# Fitting a minibinder to a telomere-capping protein

The surface covered by this binder ran from a helix near the target's C-terminus, across a loop, to a patch of strands beside the N-terminal tail, mixing nonpolar side chains with several arginines. It belonged to a subunit of the telomere-capping CST complex from Chloropicon roscoffensis.

Target sequence: MSIKHGEPRSVREVVCARSEDEVAQVGTRACALGDSVRIVGRLKTVLSVESVVLEDEGSEVEVDVSLSNPCRFKQGRQYQFIGELEDRRNSLGGGGAADATPILVARIARDVTGLDMALYRAGLKAQERCLREIEERSSGGR

The starting binder had 73 residues and three helices: GESEEEIIEEAISEAKSIFNSYRSKGFSDKEAKLVALHYVQDMIVEKFLEEGIELEPELDDVLFNKLEKVLSQ

All structures were computed, as was every verdict on whether a mutation helped, hurt or left binding alone; nothing was measured. Each mutant was made from the incumbent, the best design up to that point.

## D61N

D61N improved predicted binding and was kept. The aspartate, in binder helix 3, had no consistent partner, whereas asparagine hydrogen-bonded to the backbone of target G114. An amide can donate a hydrogen bond that a carboxylate cannot, which probably suited this loop. Binder E46 and F64 also gained contacts with target H5 and L119, respectively.

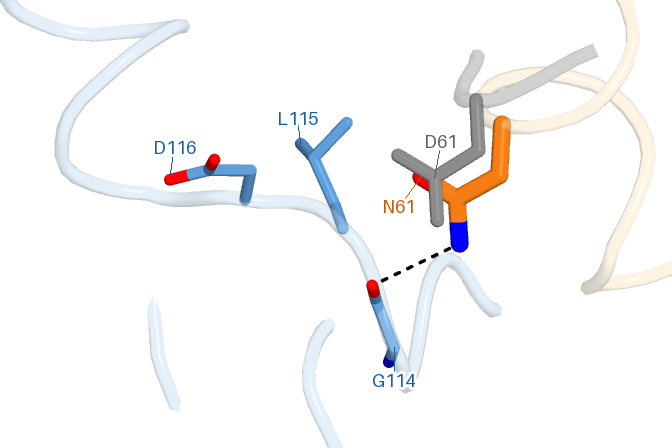
D61N near target G114, L115 and D116 (blue), with the old side chain gray, the new one orange and the old binder laid onto the new pose. Throughout, dashed lines are the polar contacts of just the one model drawn; the text follows the consensus of the predictions, so the two can differ.

## K25P/E46D/L49Q

K25P/E46D/L49Q was predicted to weaken binding greatly, and the mutant could not be placed reliably. The original binder residues had touched target I134, H5 and I108, respectively. Proline may have distorted helix 1, or glutamine may have suited a nonpolar contact poorly, but the effects could not be separated.

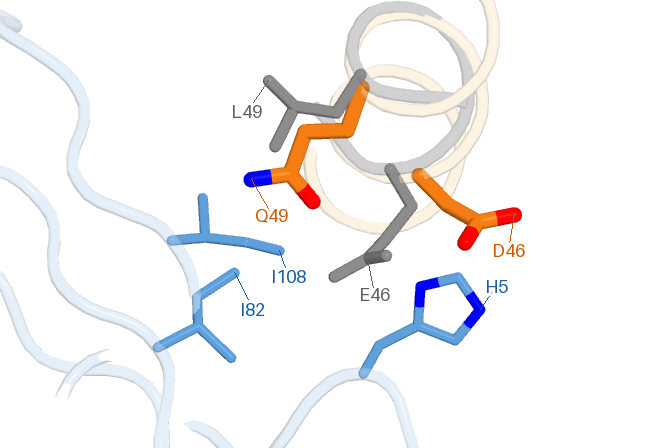
E46D and L49Q laid onto the incumbent's pose, beside target H5, I82 and I108.

## D42N/L49M/E50D/P57A

Predicted binding improved with D42N/L49M/E50D/P57A, which became the incumbent. In binder helix 2, M49 reached beyond target I108 to I3, H5 and I82, while binder D50 added a hydrogen bond to that histidine. Position 42 traded its salt bridge to target R38 for a backbone hydrogen bond, and binder E46 took over the charge pairing. Binder A57 rested against target D111. Flexible methionine plausibly filled the strand patch better, though no mutation could be credited alone.

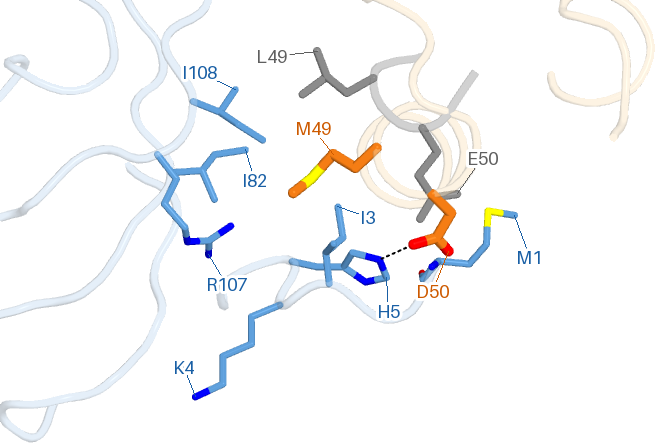
L49M and E50D among target residues including I3, H5, I82 and I108.

## L55Y

L55Y left predicted binding essentially unchanged and was not adopted. Like leucine, the tyrosine in this binder loop lay against target R110. It added a backbone hydrogen bond there, but neither this nor new contacts elsewhere brought a clear benefit.

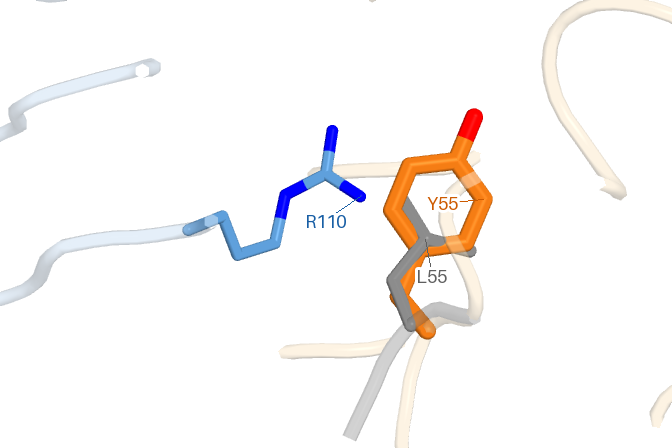
L55Y beside target R110.

## F27R

With F27R, predicted binding was sharply reduced, and no dependable bound arrangement emerged. The phenylalanine, in the binder's first loop, had nestled against C130, E133, I134 and R137 of the target helix. A charged side chain was probably a poor substitute for a ring covering that partly nonpolar patch.

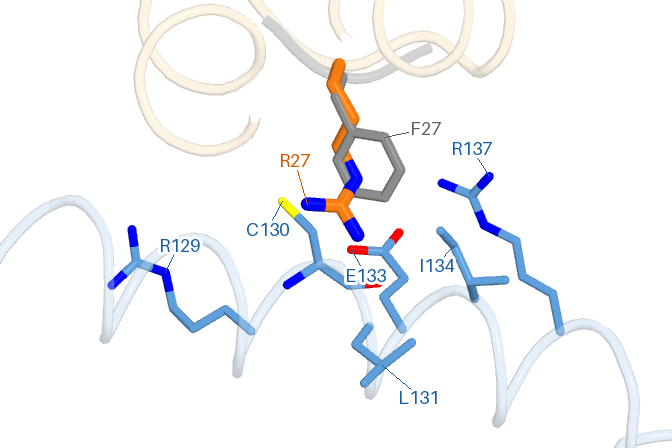
F27R laid onto the incumbent's pose, near target residues including C130, E133, I134 and R137.

## E46D/L55I

E46D/L55I was predicted to strengthen binding, and both mutations were carried forward. The shorter binder D46 still touched target H5 and formed a salt bridge with target R38, while binder I55 stayed against target R110. With the same partners retained and some packing lost elsewhere, the contacts did not explain the gain.

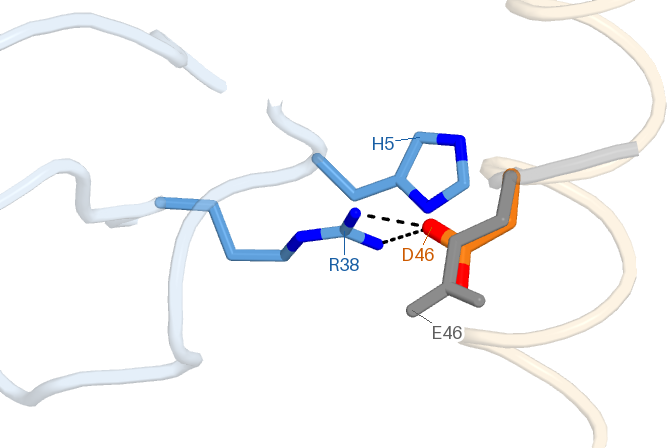
E46D with target H5 and R38.

## D46E/N61D

The double reversion D46E/N61D greatly reduced predicted binding and left the binder's placement uncertain. Binder D46 had paired with target R38, and binder N61 with the backbone of target G114. Losing the amide may have mattered, but the starting design had tolerated both E46 and D61, so their cost apparently depended on the surrounding sequence.

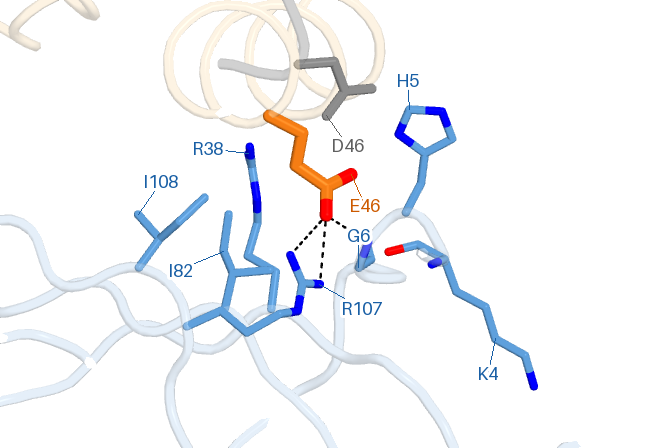
D46E amid target residues including H5, R38, I82 and I108.

## E31D/L37H/D46F

Predicted binding fell steeply for E31D/L37H/D46F. Binder D31 kept the salt bridge to target R129 but lost contact with C130, and position 37 had no regular partner before or after. Binder F46 touched target H5 and R38 without the former salt bridge, while binder N42 lost a hydrogen bond to the same arginine. Depriving that charge of polar partners was a plausible cause.

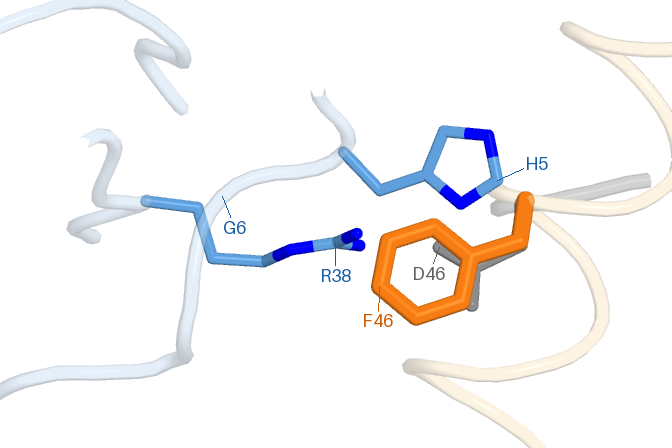
D46F next to target H5, G6 and R38.

## Y22I/V45K

Y22I/V45K was predicted to weaken binding severely, with no trustworthy model of the complex. Binder Y22 had covered target C130 and I134, and binder V45 had sat against target R38 and R110. Isoleucine may have lacked the ring's reach, and lysine may have been repelled by the arginines.

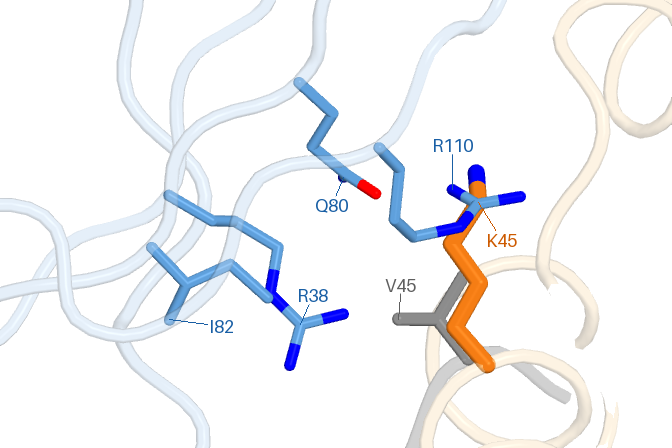
V45K laid onto the incumbent's pose, with target R38, Q80, I82 and R110.

## E56S

E56S improved predicted binding and joined the incumbent. The glutamate in this binder loop had made no lasting contact, and serine only grazed target G114. The binder shifted, however, bringing its V35 against target Q127, its Q41 against L119 and its N42 into a hydrogen bond with Y120, while giving up other contacts along the target helix. The benefit was probably indirect.

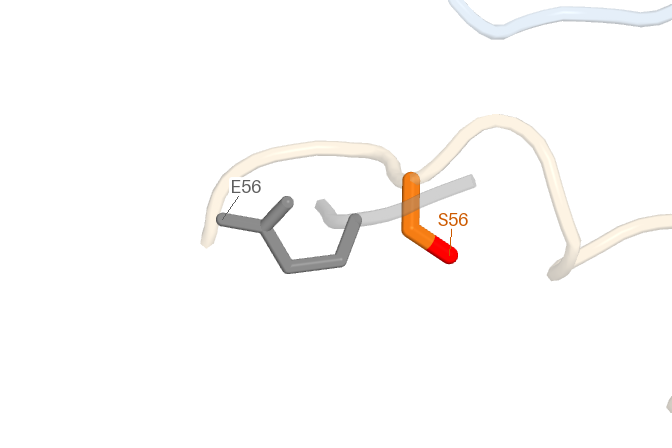
E56S with the old binder laid onto the new pose and no target residue near enough to draw.

## E31D/Y39Q/F64M

E31D/Y39Q/F64M was predicted to strengthen binding and became the incumbent. Binder Q39 hydrogen-bonded to target Q127, which tyrosine had only brushed. Binder M64 reached target L119, where phenylalanine no longer made steady contact, and binder D31 preserved the contacts with target R129 and C130. The pose moved again, so the gain could have reflected overall fit as well as the new contacts.

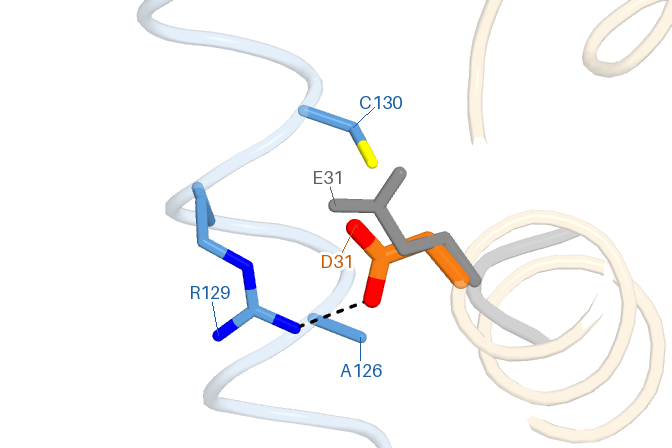
E31D alongside target A126, R129 and C130.

## H38F

Predicted binding was reduced by H38F. The histidine, in binder helix 2, had fitted among target P8, G123, L124 and Q127. Phenylalanine kept these neighbors and added Y120, but contacts elsewhere slipped, including the backbone hydrogen bond between binder I55 and target R110. The larger ring may have nudged the rest of the interface out of place.

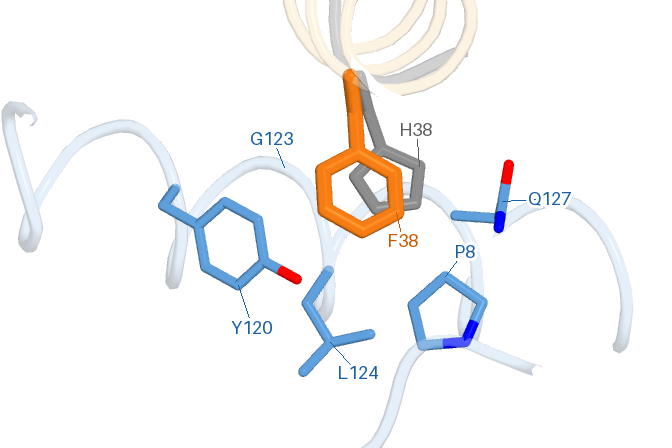
H38F among target P8, Y120, G123, L124 and Q127.

## E68K

E68K made no appreciable difference to predicted binding, so the incumbent stayed. Neither side chain at this helix 3 position engaged the target consistently, which probably explained why a charge reversal was tolerated.

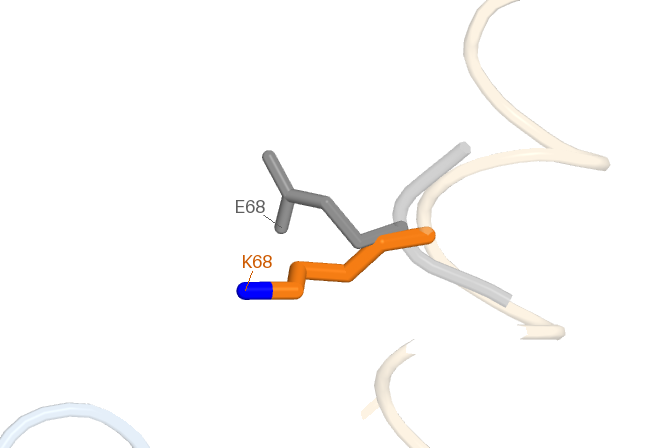
E68K, with no target residue close enough to show.

## Y22M/D31P/N42K/M64Y

Y22M/D31P/N42K/M64Y reduced predicted binding drastically, and no convincing pose remained. The replaced residues spanned all three binder helices, with target partners including I134, R129, R38 and L119, respectively. Proline removed a salt-bridging acid and lysine put a positive charge where target R38 had been a neighbor, making both reasonable suspects.

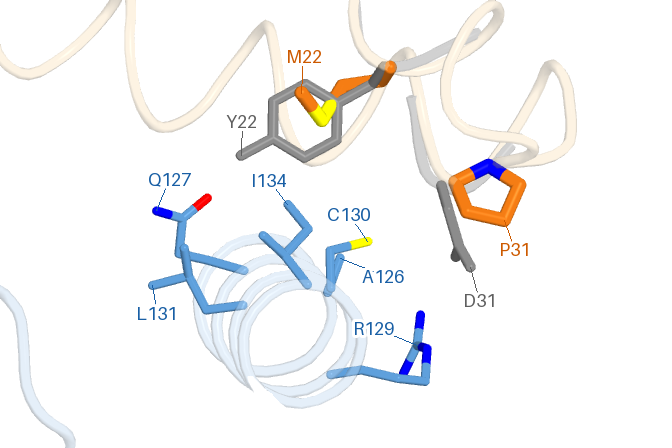
D31P and Y22M laid onto the incumbent's pose, near target residues including R129, C130 and I134.

## F27D

F27D was predicted to weaken binding substantially. The binder ring's packing against target C130, E133, I134 and R137 vanished, leaving aspartate near the like charge of E133. Since arginine had also fared badly here, losing the large nonpolar ring was the likeliest common cause.

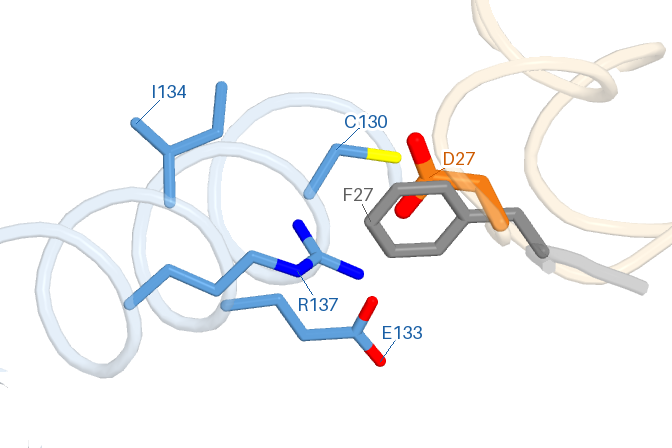
F27D with target C130, E133, I134 and R137.

## D46N

Predicted binding was about the same after D46N, which was not retained. The binder's asparagine still touched target H5 and replaced the salt bridge to target R38 with a hydrogen bond. A neutral polar partner apparently sufficed at this position.

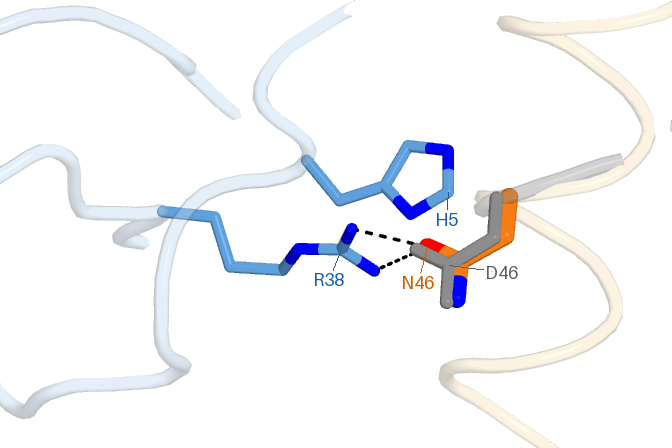
D46N beside target H5 and R38.

## L34F/Q41D/N42K/D46E

L34F/Q41D/N42K/D46E caused a large drop in predicted binding. Binder F34 gained target L119 and G123 but lost A126. New salt bridges joined binder D41 to target R38 and binder K42 to target E7, yet positions 42 and 46 lost their polar bonds to that arginine. The new pairs may have been poor replacements, or the bulkier ring may have fitted badly.

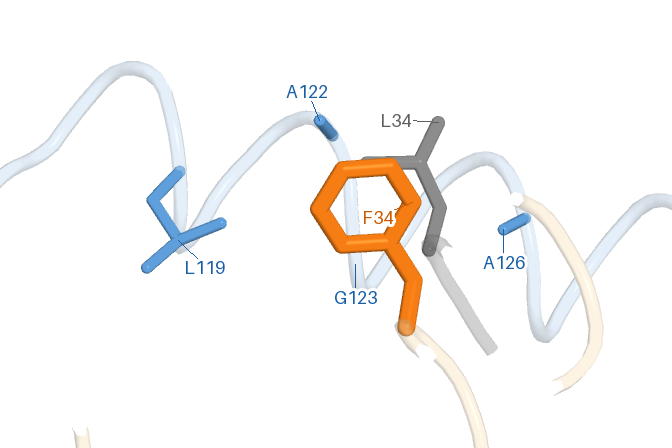
L34F by target L119, A122, G123 and A126.

## The resulting design

The best design overall was the incumbent established by E31D/Y39Q/F64M, which also carried D42N, E46D, L49M, E50D, L55I, E56S, P57A and D61N. Its interface was confidently modelled, and its predicted binding was far stronger than at the start.

Its sequence: GESEEEIIEEAISEAKSIFNSYRSKGFSDKDAKLVALHQVQNMIVDKFMDEGIEISAELDNVLMNKLEKVLSQ

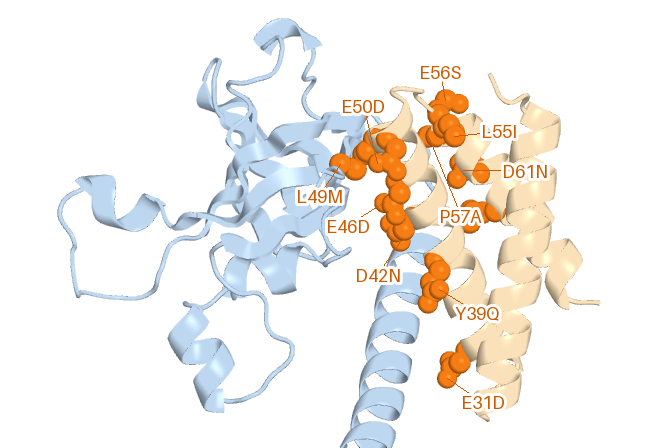
The whole complex, with the target pale blue, the binder pale orange and side chains that differ from the start as orange spheres.

## What this target wants

Along the target helix, the predictions favored an aromatic F27 on the binder, joined by Y22 over target C130 and I134. Binder helix 2 supplied an acid at 31 for target R129, aliphatic L34 and V35 around target A126, and a hydrogen-bonding Q39 for target Q127. Histidine was preferred to phenylalanine at binder position 38.

Around target H5 and R38, the favored designs had short polar side chains at binder positions 42, 46 and 50, with aspartate or asparagine serving at 46, alongside nonpolar V45 and M49. Binder I55 met target R110, the amide of binder N61 bonded to the target loop backbone, and binder M64 covered target L119. Several of these arrived in groups, so their individual worth remained uncertain.

The predictions argued most clearly against either charge at binder position 27. More tentatively, because they appeared only in combinations, prolines at 25 or 31, lysines at 42 or 45 and phenylalanine at 46 also looked worth avoiding.